# Tuning a minibinder against a bacterial polyketide cyclase/dehydrase

Target, a polyketide cyclase/dehydrase: MTTSWSRSYCQEITASPEKVWAVLADVSTWKEWNAGVEAIEIEGAFASGVWFSMVLPDNEVFRSQLIDVSVPLHFVDATWIGETVVRVTHSIEPLPMDRCRVTFTANAEGPEAQDIGDGASADFPEVLVSLAMYVEKR

Starting binder: MSEFEEVMMIFFSLQRRIGMAFLKAIQERMRAEEALGKESKEAKRLLRKQKKLLALADDVEETREKFMKGELSNEEGLKYLEKAAKRFKKILGT

Structure prediction before any mutation:
């Protein structure tokens, strides 16, 4: 009846957790390190319950909702594809010497969770590397 | 930014666009199956589109990994990306 799927990717970043959080929580930066993004439009503050949209060149959009924002530790967003929900947890673990480990965990639950989860998370390793480069240059 | 890094960014951009189109195709197919039935022409068309996008996504990922390993030159990577982008546009038109 219900299918469950999960996958995690992580990246060590030579930057403080606070610095990484500032970038993650500022959706206007996402196009700078998430190369497939044309624009992000958020419908309020970066807080639980707030919706945001990824805008594509042909005016297609995917809407996601922030469902848990725990400053500066993690946030979770949710995107519905039919009855299947994809949740992505963005976690920051402090490491010694002003470093951290950032983990993106995708969880998909519902019909075709594996295909949907794979599609939603396929570029996460590359997104994480780009995030690290962006943050470390700042 | 090196030419290598520029080519890698083009790979990443294309991969994200294919992934988003793939998720959209799944969403549209599920809606068509619910409204018109799994065996309808529209549901079957969207399923084929979904499968073509997945195949392209896999092909692009595999090629990017070869490029990262140095198995393709910057010029070879760019030529591949041009062909992949044309294939992507063709699939979107189905």
């Amino acid at each position: 009846m219900t299918t469950s799927w999960s996958r995690s990717y992580c990246q060590e970043i030579t930057a403080s957790p606070e610095k990484v959080w500032a970038v993650l929580a500022d959706v206007s930066t996402w196009k700078e390190w998430n190369a497939g993004v044309e624009a992000i439009e958020i419908e309020g503050a970066f807080a639980s319950g707030v919706w945001f949209s990824m805008v594509l060149p042909d005016n297609e959009v995917f809407r996601s909702q922030l469902i848990d924002v725990s400053v500066p530790l993690h946030f979770v967003d949710a995107t519905w594809i039919g009855e299947t929900v994809v949740r992505v947890t963005h976690s920051i673990e402090p490491l010694p010497m002003d470093r951290c480990r950032v983990t993106f965990t995708a969880n998909a639950e519902g019909p075709e969770a594996q295909d949907i989860g794979d599609g939603a998370s396929a570029d996460f390793p590359e997104v994480l590397v780009s995030l690290a480069m962006y943050v470390e240059k700042r | 930014m090196s030419e290598f890094e520029e080519v890698m960014m083009i790979f990443f951009s294309l991969q994200r666009r294919i992934g988003m189109a793939f998720l959209k195709a799944i969403q549209e197919r599920m809606r068509a199956e619910e409204a018109l039935g799994k065996e309808s022409k529209e549901a079957k068309r969207l399923l084929r589109k979904q499968k073509k996008l997945l195949a392209l996504a896999d092909d692009v990922e595999e090629t990017r990994e070869k490029f990262m390993k140095g198995e393709l030159s910057n010029e070879e990577g760019l030529k591949y990306l041009e062909k992949a982008a044309k294939r992507f546009k063709k699939i979107l038109g189905t």

The target site combines a helical stretch from Asp115 to Met133, strand residues including Leu56, Glu60, Phe62 and Ile81, and neighbouring loops. The binder meets it mainly through its first helix. Every structure and outcome here is computed, with no binding measured.

Each step mutates the incumbent, the best binder so far, and is compared with it. Mutated residues are the binder's; the partners they touch are the target's.

## Step 1

Binder Arg16 touches target Asn34, Ala35 and Gly36 and salt-bridges to Asp123. What does threonine in place of Arg16 do?

Prediction: It ranks far better and becomes the incumbent. Thr16 rests on Asp123 and hydrogen-bonds to Glu126, a new polar link that may explain the gain.

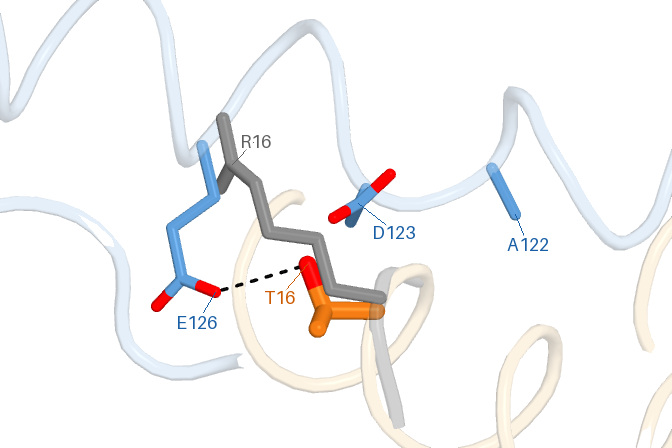
Threonine in place of Arg16 near Asp123 and Glu126, with the old binder overlaid on the new pose (old side chain gray, new orange, target blue). Each close-up shows one of several predicted models, with close polar atoms joined by dashes; the discussion ignores those that don't recur across predictions.

## Step 2

Gln50, on the binder's second helix, hydrogen-bonds to target Asp115. How does arginine in place of Gln50 fare?

Prediction: It ranks far worse, and the binder cannot be placed reliably. Arginine may fit poorly here despite its complementary charge.

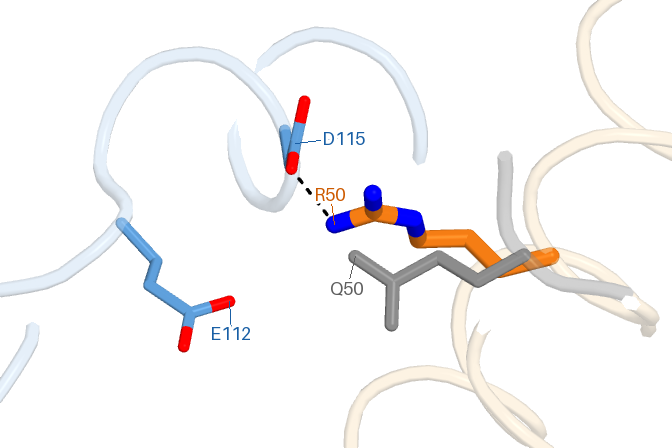
Arginine in place of Gln50, with target Glu112 and Asp115.

## Step 3

Lys24 grazes target Asp58 and Glu60. What follows from methionine in place of Lys24?

Prediction: The mutation is predicted to be very damaging. Met24 lies against Glu60 and Phe62, but losing a positive charge beside two acids probably costs more.

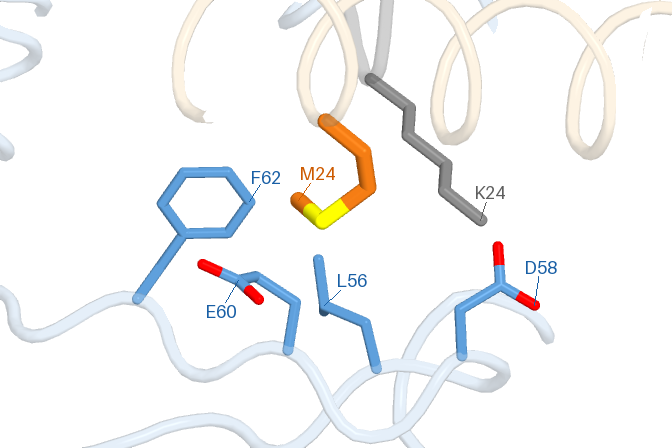
Methionine in place of Lys24, with target Asp58, Glu60 and Phe62.

## Step 4

Gly19 lightly contacts target Gly119 and Ala122. What happens with tyrosine in place of Gly19?

Prediction: The ranking holds about level, and the incumbent stays. The ring presses on both residues and the binder shifts, with Thr16 bonding to Asp123 instead of Glu126. Gains and losses seem to cancel.

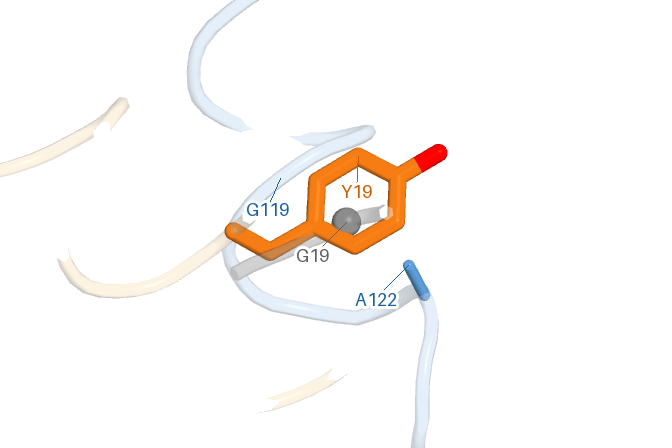
Tyrosine in place of Gly19, with target Gly119 and Ala122.

## Step 5

At that same light contact, how does serine in place of Gly19 compare?

Prediction: It ranks worse. Ser19 meets target Gly119, while binder Met9 leaves Val129, Phe12 leaves Pro125 and Thr16 loses its Glu126 bond. Tyrosine loses these too, but may compensate with broader packing.

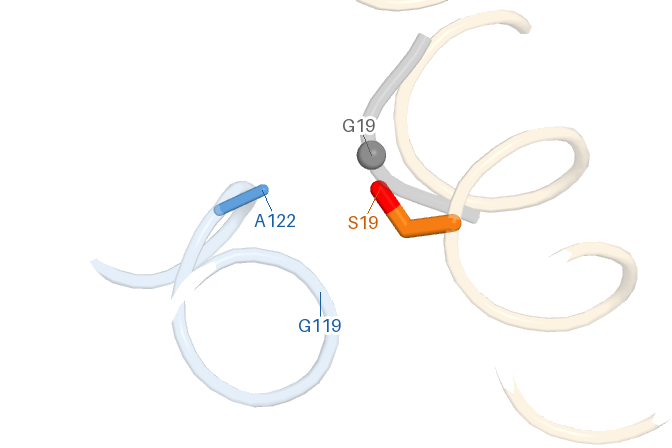
Serine in place of Gly19, with target Gly119 and Ala122.

## Step 6

Ile26 sits against target Asp115 and Ile116. What is the effect of valine in place of Ile26?

Prediction: Valine is predicted to be tolerated, but is not kept. It only brushes Ile81 and Ile116; new packing by binder Met30 on Ile81 and Gly82 may compensate.

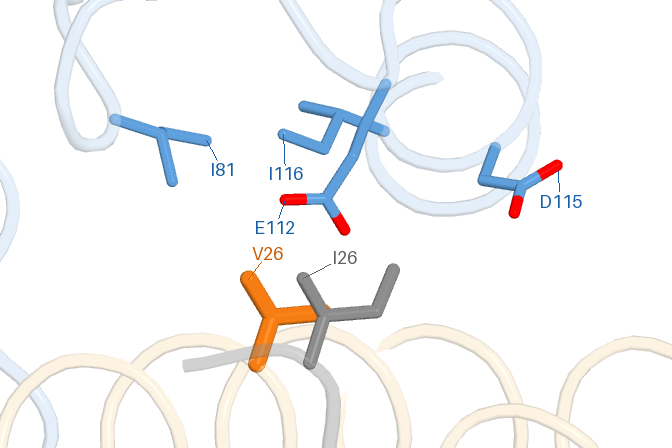
Valine in place of Ile26, with target Ile81, Asp115 and Ile116.

## Step 7

Thr16 contacts target Asp123 and bonds to Glu126. What about isoleucine in place of Thr16?

Prediction: The design ranks far worse, with no dependable binding arrangement. Isoleucine lacks a side-chain hydrogen-bond donor, which likely suits these acids poorly.

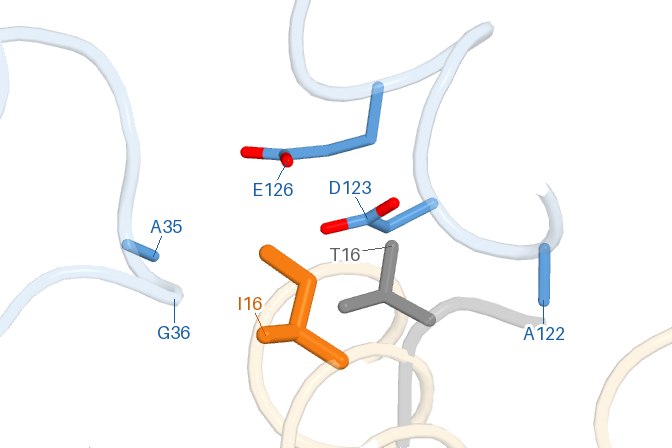
Isoleucine in place of Thr16, with target Asp123 and Glu126.

## Step 8

Gln27 leans on target Phe62. How does methionine in place of Gln27 rank?

Prediction: It is predicted to be advantageous and joins the incumbent. Met27 keeps the contact, and its nonpolar chain probably suits the aromatic ring better than an amide.

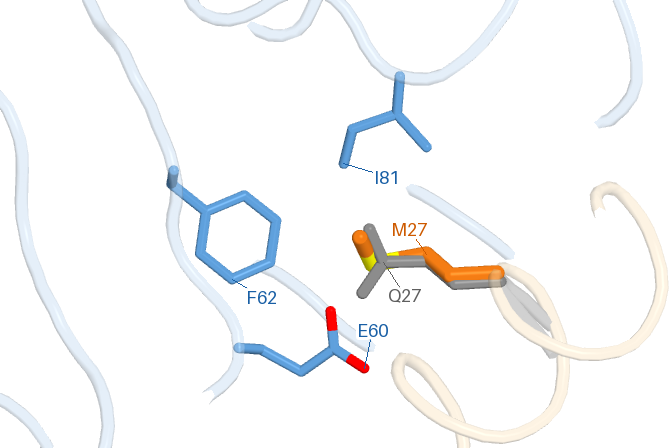
Methionine in place of Gln27, with target Phe62 and Ile81.

## Step 9

Met20 covers target Leu56 and Pro57. What comes of glutamine in place of Met20?

Prediction: Little changes in the ranking, so Met20 stays. Gln20 merely skims Gly36, suggesting that methionine's packing is dispensable.

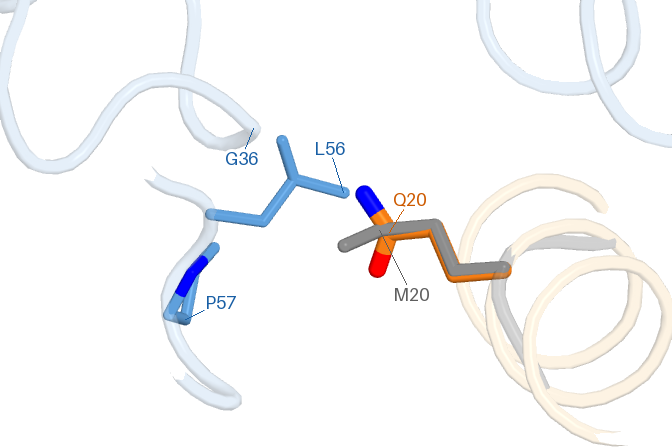
Glutamine in place of Met20, with target Gly36, Leu56 and Pro57.

## Step 10

Gln15 just reaches target Ala122. What does valine in place of Gln15 bring?

Prediction: Valine is predicted to be severely damaging. It presses on Asp123 and Glu126, while binder Thr16 switches its bond from Glu126 to Asp123. A greasy group against two acids may be the problem.

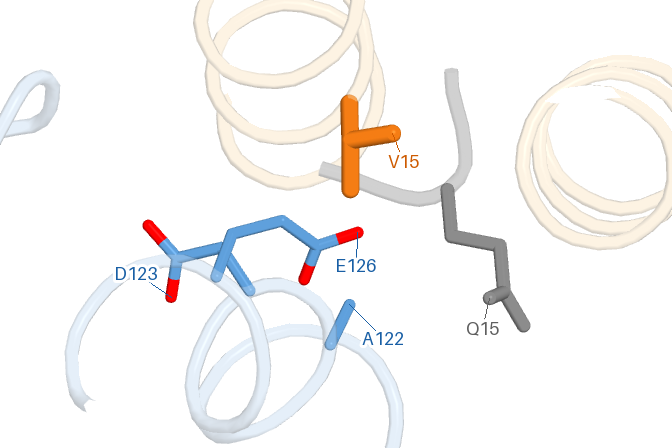
Valine in place of Gln15, with target Ala122, Asp123 and Glu126.

## Step 11

Thr16 bonds to target Glu126, Phe22 touches Asp115, and Arg29 salt-bridges to Glu112. What happens with glutamine in place of Thr16, tyrosine in place of Phe22 and asparagine in place of Arg29?

Prediction: Together they rank far worse, leaving the binder's position uncertain. Losing the salt bridge may contribute, but no single mutation can be blamed.

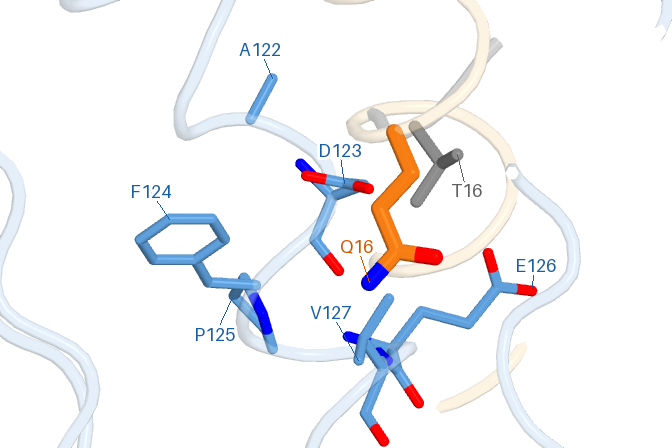
Glutamine in place of Thr16, overlaid on the earlier pose, near target Asp123 and Glu126.

## Step 12

Ser13 grazes target Glu126, Thr16 bonds to it, and Arg31 salt-bridges to Glu60. How do alanine in place of Ser13, serine in place of Thr16 and lysine in place of Arg31 fare?

Prediction: The set is predicted to be tolerated, though not adopted. Ala13 still grazes Glu126, and Lys31 finds no lasting partner. Ser16 preserves threonine's contacts, plausibly because it keeps the hydroxyl.

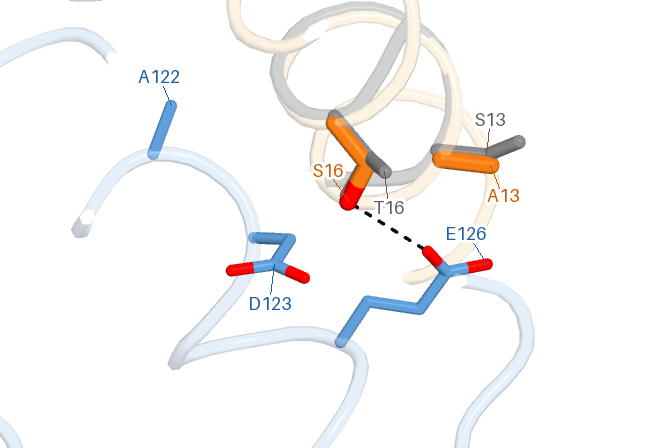
Serine in place of Thr16 and alanine in place of Ser13, with target Asp123 and Glu126.

## Step 13

Phe22 touches target Asp115, Arg31 pairs with Glu60, and binder Glu61 has no regular partner. What results from tyrosine in place of Phe22, methionine in place of Arg31 and phenylalanine in place of Glu61?

Prediction: This combination ranks far worse and yields no trustworthy pose. Tyr22, shared with step 11, is a suspect but is never tested alone.

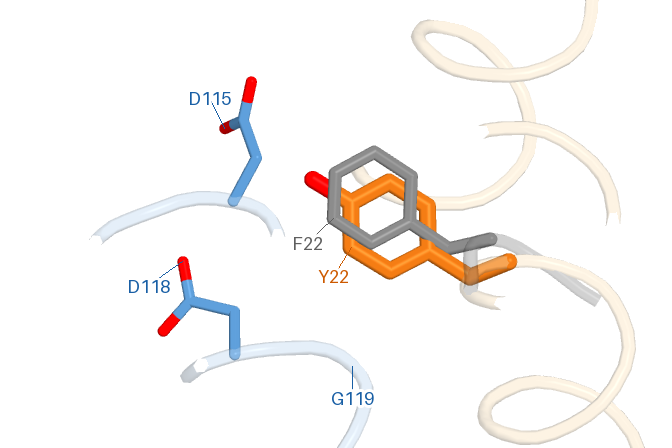
Tyrosine in place of Phe22, with target Asp115, Asp118 and Gly119.

## Step 14

Gly19 still skims target Gly119 and Ala122. With Met27 present, how does serine in place of Gly19 do?

Prediction: It ranks far worse. Ser19 hydrogen-bonds to the Gly119 backbone, but binder Leu23 leaves Ile81 and Ile116, and Met9 leaves Val129. The bond apparently fails to repay that lost packing.

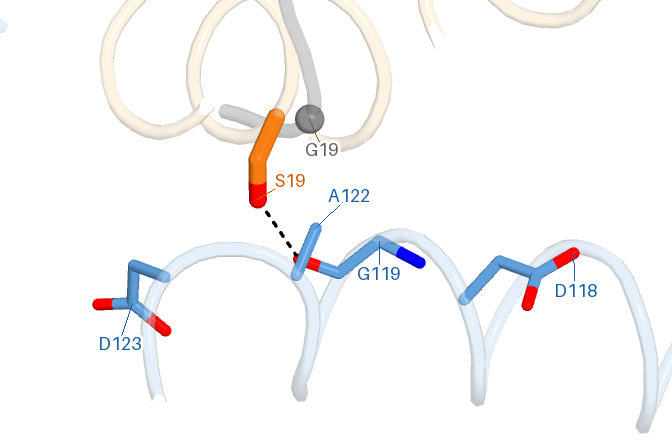
Serine in place of Gly19, with target Gly119 and Ala122.

## Step 15

Phe12 touches target Pro125, Glu126 and Val129; Thr16 touches Asp123 and Glu126; Met20 touches Leu56 and Pro57. What about leucine in place of Phe12, arginine in place of Thr16 and glutamine in place of Met20?

Prediction: The trio ranks better and is carried forward. Leu12 retains Pro125 and Glu126, and Gln20 retains Leu56. Arg16 contacts Ala35 and Asp123 and now salt-bridges to Glu126, unlike at the start. That pairing may help, but the credit cannot be divided.

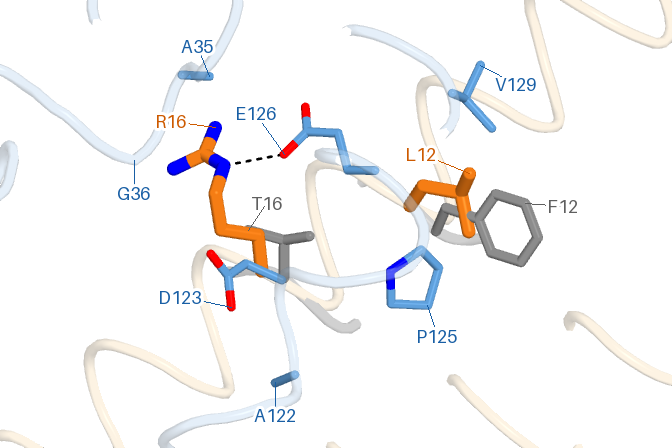
Arginine in place of Thr16 and leucine in place of Phe12, with target Asp123, Pro125 and Glu126.

## Step 16

Met1, at the binder's tip, brushes target Met133. What does leucine in place of Met1 do?

Prediction: The ranking is essentially unchanged, and Met1 remains. Leu1 makes no persistent contact, so this position probably contributes little.

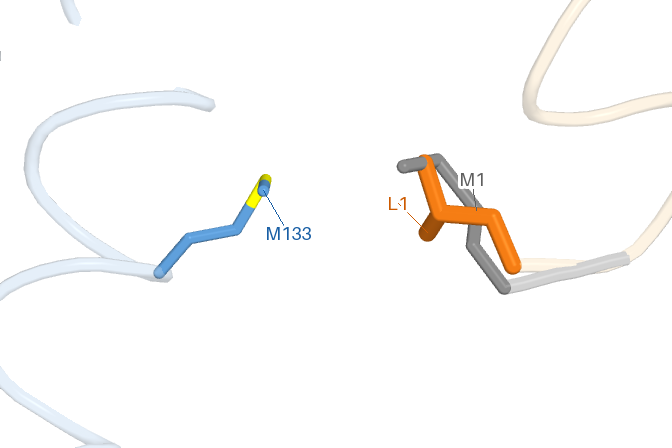
Leucine in place of Met1, with target Met133.

## Step 17

Phe22 rests on target Asp115. How does leucine in place of Phe22 compare?

Prediction: Leucine is predicted to be tolerated, without displacing the incumbent. It contacts Asp118 and Gly119. Binder Leu23 loses Ile81 and Ile116 while Met30 gains Ile81 and Gly82, seemingly an even trade.

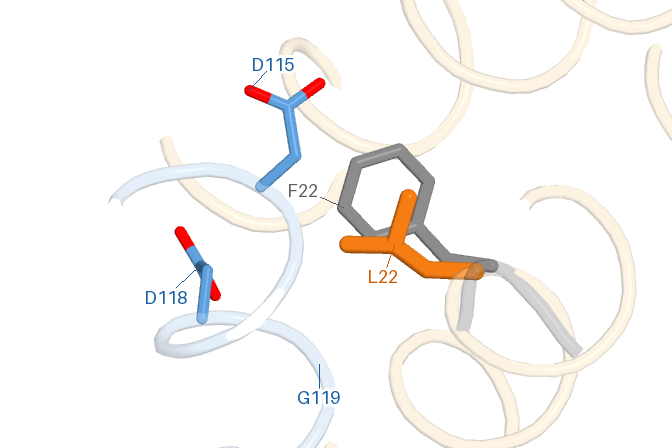
Leucine in place of Phe22, with target Asp115, Asp118 and Gly119.

## What this target wants

The best design, from step 15, ranks far better than the start and has a confidently predicted interface. It differs by Leu12, Gln20 and Met27.

Final binder: MSEFEEVMMIFLSLQRRIGQAFLKAIMERMRAEEALGKESKEAKRLLRKQKKLLALADDVEETREKFMKGELSNEEGLKYLEKAAKRFKKILGT

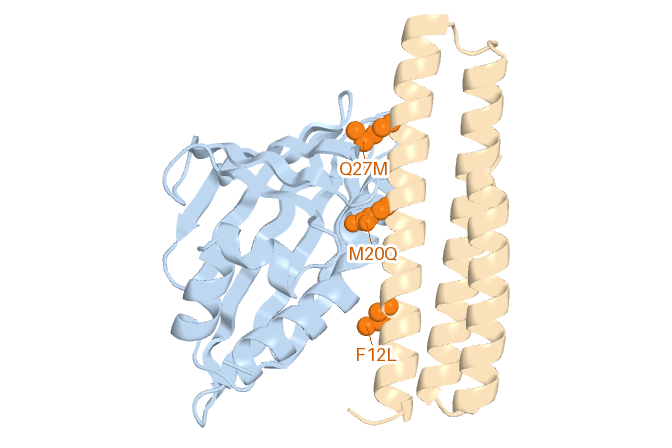
The final complex, target pale blue and binder pale orange, with side chains differing from the start as orange spheres.

The predictions favor a nonpolar core on the binder's first helix: Leu23 and Met27 against target Phe62 and Ile81, with Leu23 and Ile26 on Ile116. Binder Met9 and Leu12 extend the packing to target Val129 and Pro125.

Around that core, they favor polar partners for the target's acids. Binder position 16 does best when it engages Glu126, through a small hydroxyl or, alongside Leu12 and Gln20, arginine. Lys24 is worth keeping beside Asp58 and Glu60. Arg29 and Arg31 pair with Glu112 and Glu60, though neither is tested alone.

Binder positions 1, 20, 22 and 26 accept some variation. The predictions argue against nonpolar replacements at 15, 16 and 24, serine at 19 and arginine at 50, and suggest caution with tyrosine at 22.